The target is a bacterial DUF6841 domain-containing protein.

Target sequence: MKHPDRTTLLATLLLTISVSLLSNAPAAGQELSAAQTALIEAQAQRHVERYYNFYYERNPEALSTEIFTLPWYTLGANGITARSTEAENLAFFSSAIAGLLDRGWDKSTFRTKTVCVLNAGSAIVSGTNTRSRADGSIMSVGGVSYMLGTTSEGWRIFSFASHPPDKLLDCADG

Starting minibinder sequence: MEAVYQLTVELEDYSILIFFFIDPYDNKAQIAVIDKKTNKVVYSSGPVPISEILDVFLKVLEKLKEAK

Predicted complex (target, then binder):
Amino acid sequence: MKHPDRTTLLATLLLTISVSLLSNAPAAGQELSAAQTALIEAQAQRHVERYYNFYYERNPEALSTEIFTLPWYTLGANGITARSTEAENLAFFSSAIAGLLDRGWDKSTFRTKTVCVLNAGSAIVSGTNTRSRADGSIMSVGGVSYMLGTTSEGWRIFSFASHPPDKLLDCADG
Amino acid sequence: MEAVYQLTVELEDYSILIFFFIDPYDNKAQIAVIDKKTNKVVYSSGPVPISEILDVFLKVLEKLKEAK
């Protein structure tokens, strides 16, 4: 007869609840604990998720102020481009949303493949961007790698590069 | 301005961290699991709606039980 989970119940009863506002970063170059790494991974993934949510909401104002550093950079096949002001960002994202909608776009979905914590204040989030129409059909699948860092206003995207979806970033030797 | 809160559930072999991201636009949660033997993150849910966090947590517990 299987006893359900007395061992699992005991392990669950060792619950420790702590609530903290997490704003303190260790000095650059220090070894990160597993808990600090988990937090940075979570914050980086969350920030990329916010970026995709503002697109879904068709909110170029939030895209222009909440997501990127000023300046920020796209690392393209034909070179680097920059946006240096909120007005440039607003124009950029307004045009991008309008162009996507004109092509029948409904939403973009990001699937994280790798999160590389570089130090306490920077990370790379790499994965795929799937663009779909309202009926669920796929418009495109691309790879993208975001470089994020901390600022006085929180986490921000500093740059990204688009690439083939199977060009995987790997930081497994960490 | 986003605030981050953390709950920690300590099991014998794992630490389960639940992060809550509270912000004027939306709120999300995320679970990470640290294997205490290796001191490494072995699972991350990515951001999920806060309404789903209990279901995600229970699925994590089930998988950790099966990994024994």

All structures and binding effects described here are model predictions, not experimental measurements.

## Variant 1: D23N and K65E

Predicted binding after D23N and K65E is about the same as for the parent, the best design so far. Binder loop residue Asp23 forms salt bridges with target Arg46 and Arg50, which neutral Asn23 only grazes. Helix position 65 has no steady target contact with either charge. The salt bridges appear dispensable, though the mutations are not tested separately. The parent stays.

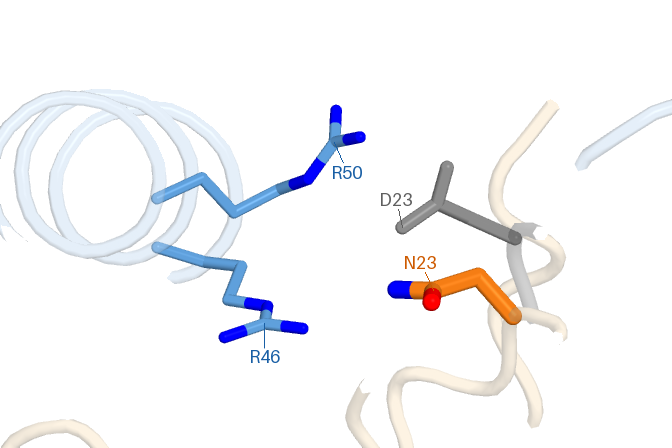
D23N near target Arg46 and Arg50, with the old side chain gray, the new one orange and target residues blue. Here and below, any dashes link polar atoms that lie close in one sampled model; some don't hold up in repeat predictions, and the text doesn't count them.

## Variant 2: Q6H

Predicted affinity after Q6H falls below the parent's. In the binder's first strand, Gln6 rests against target Leu22, whereas His6 lies against Ser20 and forms a backbone hydrogen bond with Ser18. The new contacts may not repay the lost packing, and the mutation is dropped.

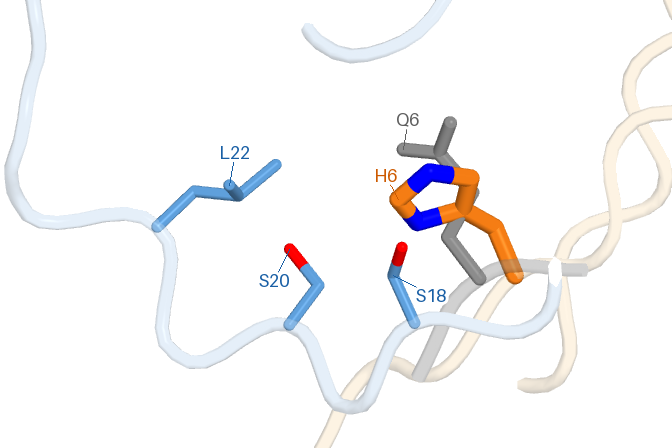
Q6H with target Ser18, Ser20 and Leu22.

## Variant 3: L11I

The binder bearing L11I is expected to hold the target about as well as the parent. Loop residue Leu11 has no steady partner, while Ile11 touches target Leu13. This hydrophobic contact apparently adds little, and leucine stays.

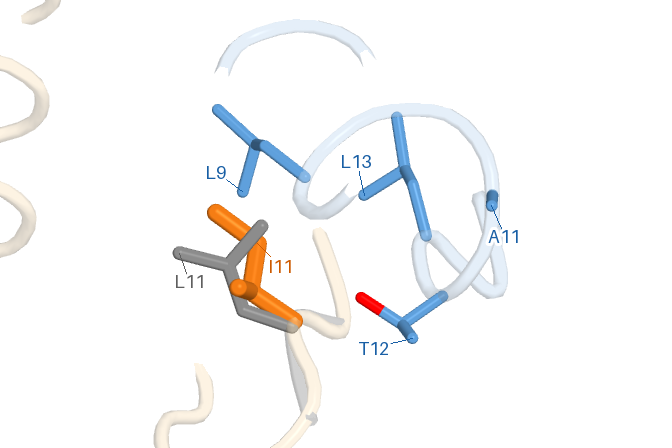
L11I beside target Leu9, Ala11, Thr12 and Leu13.

## Variant 4: K28Y

K28Y is strongly unfavorable for predicted binding. Lys28, in the binder's third strand, lies against target Arg46 and Glu49 and forms a salt bridge with the latter. The tyrosine variant cannot be placed reliably on the target. Losing the charge pair, or adding a rigid ring, may be responsible. Lysine stays.

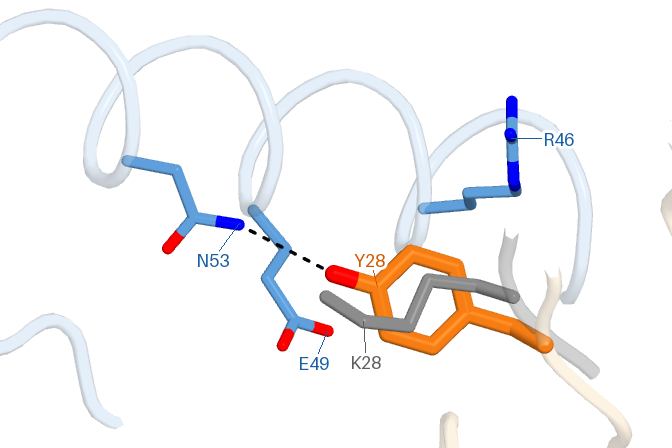
K28Y with target Arg46, Glu49 and Asn53.

## Variant 5: K65R

Computed binding strength for the K65R variant seems level with the parent's. Neither lysine nor arginine at this binder helix position engages the target steadily, so the swap has little to act on. The parent stays.

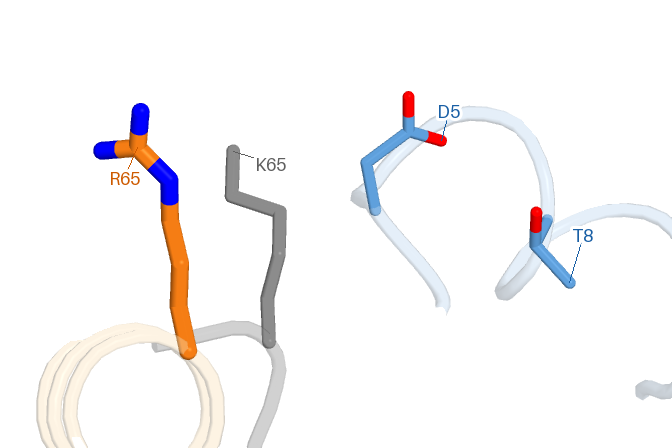
K65R with target Asp5 and Thr8.

## Variant 6: G46K

Predicted binding after G46K is much weaker. Binder loop residue Gly46 only brushes target Gln45, and the lysine variant yields no trustworthy complex. Glycine may be needed for its small size or its backbone freedom, although the contacts cannot settle this. It is retained.

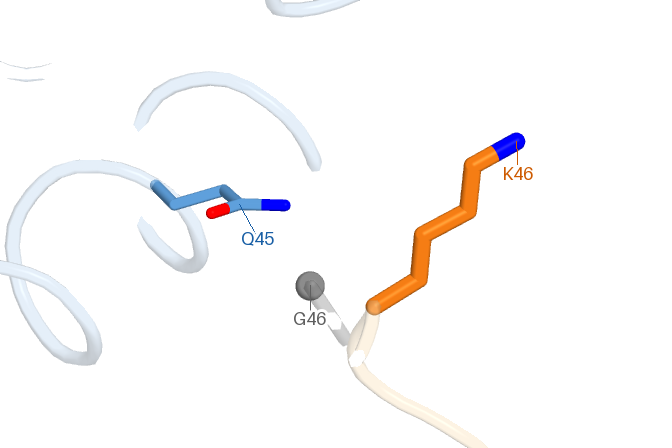
G46K next to target Gln45.

## Variant 7: L7D

Predicted affinity after L7D stands about level with the parent's. Leu7, in the binder's first strand, packs against target Ile17. Asp7 instead touches and hydrogen-bonds to Thr16, while binder Met1 picks up target Glu153. These changes may roughly cancel, and the parent stays.

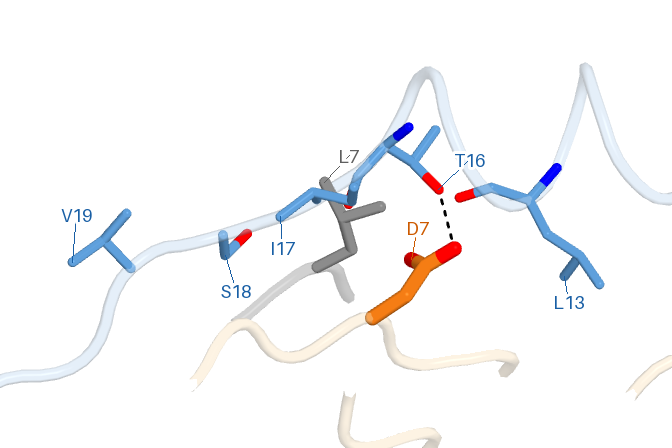
L7D with target Leu13, Thr16, Ile17, Ser18 and Val19.

## Variant 8: V41I

The binder bearing V41I is expected to hold the target better than the parent. Val41, in the binder's fourth strand, sits against Ala38 of a target helix. Ile41 keeps this contact and also reaches Thr37. Its extra carbon probably covers more of the helix while preserving the β-branching that suits a strand. This variant becomes the parent.

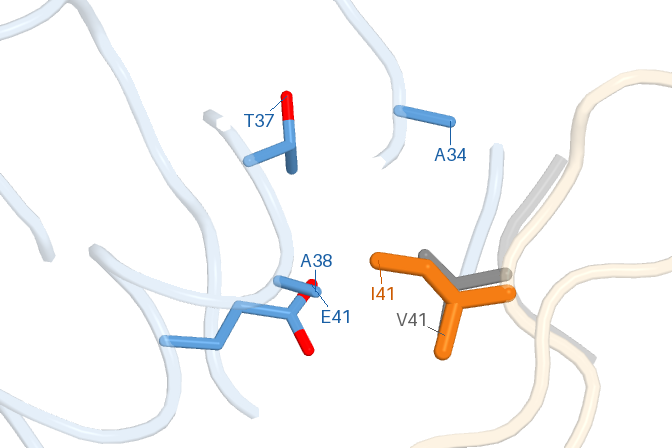
V41I with target Ala34, Thr37, Ala38 and Glu41.

## Variant 9: A32F

A32F is unfavorable for predicted binding. Ala32, in the binder's third strand, scarcely reaches target Ala38, whereas Phe32 spreads over Ala38, Glu41 and Ala42. Binder Gln30 gains a hydrogen bond to the backbone of target Ala42, but binder Asp23 loses its salt bridge to target Arg50. The contacts do not clearly explain the decline, and the parent stays.

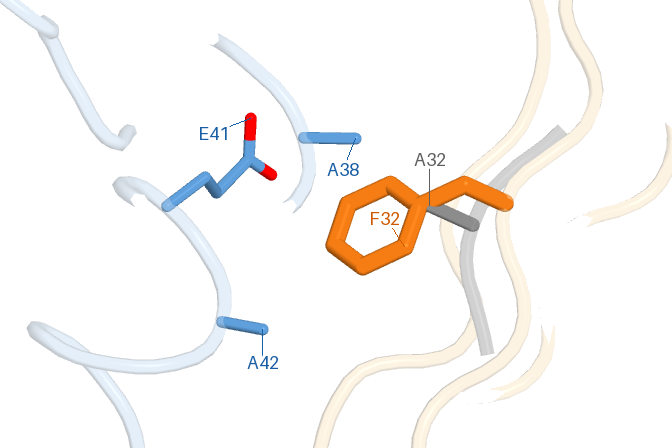
A32F with target Ala38, Glu41 and Ala42.

## Variant 10: F19V

Computed binding strength for the F19V variant seems far lower than the parent's. Phe19, in the binder's second strand, covers target Ala38, Leu39 and Ala42. Val19 no longer reaches Ala38, and binder Leu17 shifts there from target Ala35. Valine is probably too small to fill this hydrophobic patch, so phenylalanine stays.

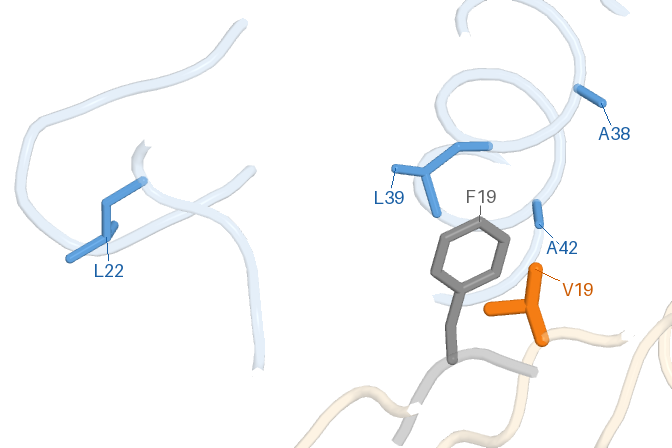
F19V with target Leu22, Ala38, Leu39 and Ala42.

## Variant 11: Y25R and A32F

Predicted binding after Y25R and A32F is stronger. Binder loop residue Tyr25 has no steady contact in the current parent, whereas Arg25 lies against target Phe54 and forms a salt bridge with Glu57. Phe32 again covers target Ala38, Glu41 and Ala42, and binder Asp23 loses its salt bridges.

Since A32F alone lowers predicted binding in this same parent, adding Arg25 makes the difference, plausibly through its charge pair. Whether Phe32 helps alongside it is unknown, because Y25R is not tested alone. Both mutations are carried forward.

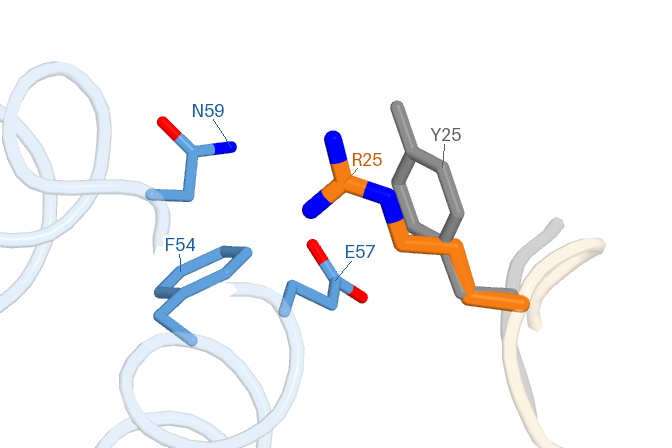
Y25R with target Phe54, Glu57 and Asn59, the old binder superimposed on the new pose.

## Variant 12: L7T

Predicted affinity after L7T stands below the parent's. Binder Leu7, now resting on target Leu15, gives way to a threonine that hydrogen-bonds to target Thr16, including its backbone. Binder Leu54 and Asp55 also gain contacts near the target's N-terminus. Aspartate made a similar trade in an earlier parent without a predicted penalty, so lost hydrophobic packing is an incomplete explanation. Leucine stays.

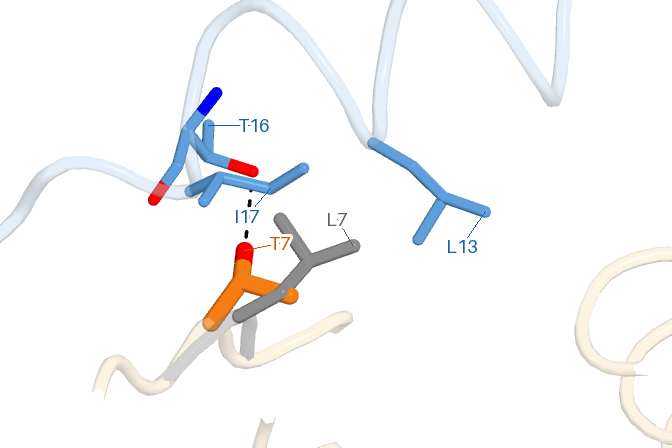
L7T with target Leu13, Thr16 and Ile17, the old binder superimposed on the new pose.

## Variant 13: V9T and F21V

The binder bearing V9T and F21V is expected to hold the target far worse than the parent. In the first strand, Val9 packs against target Leu13, which Thr9 hardly touches. In the second, Phe21 spans target Ala42, Gln43 and Arg46, while Val21 keeps only Arg46. Binder Glu2 also switches from target Arg46 to Arg50. Both mutations reduce packing, so neither can be singled out, and both are dropped.

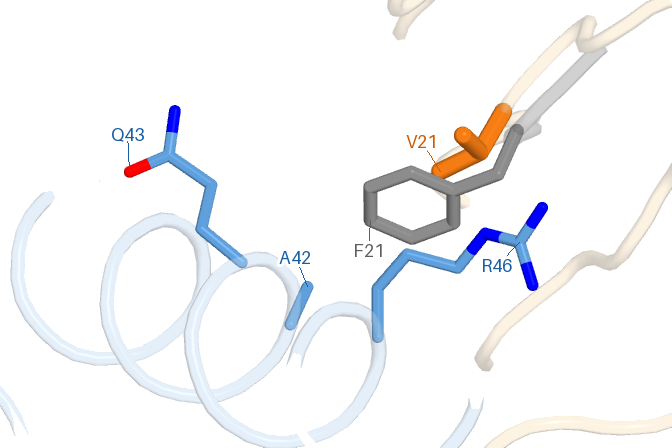
F21V with target Ala42, Gln43 and Arg46.

## Variant 14: Q30Y

Q30Y is favorable for predicted binding. Gln30, in the binder's third strand, touches target Ala42 and hydrogen-bonds to its backbone and to Gln45. Tyr30 gives up those bonds but packs across Ala42, Gln45 and Arg46 and hydrogen-bonds to Glu49. Tyrosine probably suits this stretch because its ring covers the nonpolar parts of those side chains while its hydroxyl reaches the acid. This variant becomes the parent.

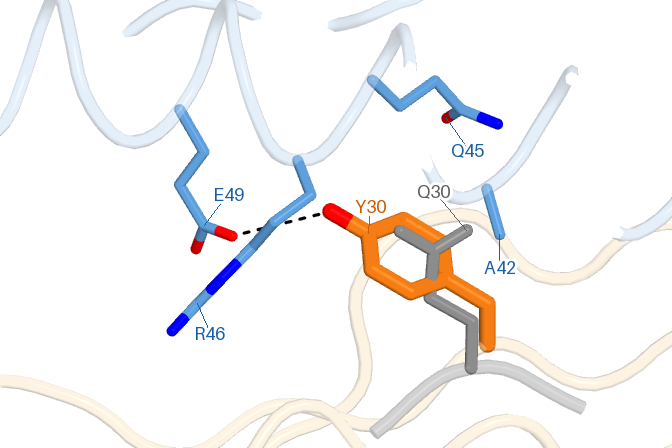
Q30Y with target Ala42, Gln45, Arg46 and Glu49.

## Variant 15: E10N

Computed binding strength for the E10N variant seems level with the parent's. Glu10, in the binder's first strand, has no steady contact. Asn10 forms a backbone hydrogen bond with target Thr16, while binder Lys40 loses touch with target Asp173. The exchange appears roughly even, and the parent stays.

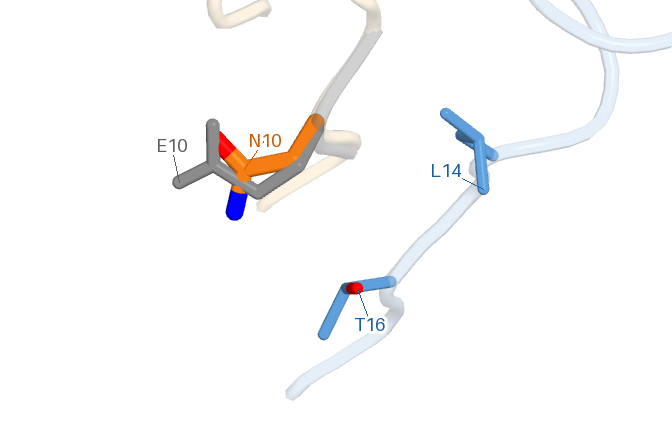
E10N with target Leu14 and Thr16, the old binder superimposed on the new pose.

## The final design

The best design is variant 14, which carries Y25R, Q30Y, A32F and V41I. Its interface is modelled with confidence, and its predicted binding is far stronger than that of the starting design.

Final sequence: MEAVYQLTVELEDYSILIFFFIDPRDNKAYIFVIDKKTNKIVYSSGPVPISEILDVFLKVLEKLKEAK

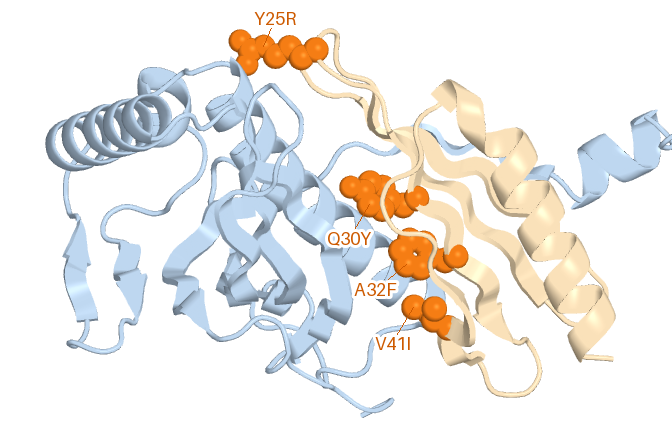
The final complex, with the target pale blue, the binder pale orange and the side chains that differ from the start as orange spheres.

## What the target wants

The predictions favor a binder sheet that covers the alanine-rich target helix with large nonpolar side chains. Binder Leu17, Phe19, Phe21, Phe32, Ile34 and Ile41 form this surface, running from target Ala34 to Arg46. Phenylalanine is preferred to valine at 19 and isoleucine to valine at 41, while Phe32 is supported only together with Arg25.

Further along, the target becomes charged and favors matching partners. Binder Glu2 and Asp26 pair with target Arg46, Lys28 and the hydroxyl of Tyr30 meet Glu49, and Arg25 reaches Glu57.

The predictions argue against shrinking Phe19, combining V9T with F21V, or replacing Lys28 with tyrosine or Gly46 with lysine. None of the mutations tried in the binder's first strand or at position 65 improves predicted binding, even when it adds a hydrogen bond.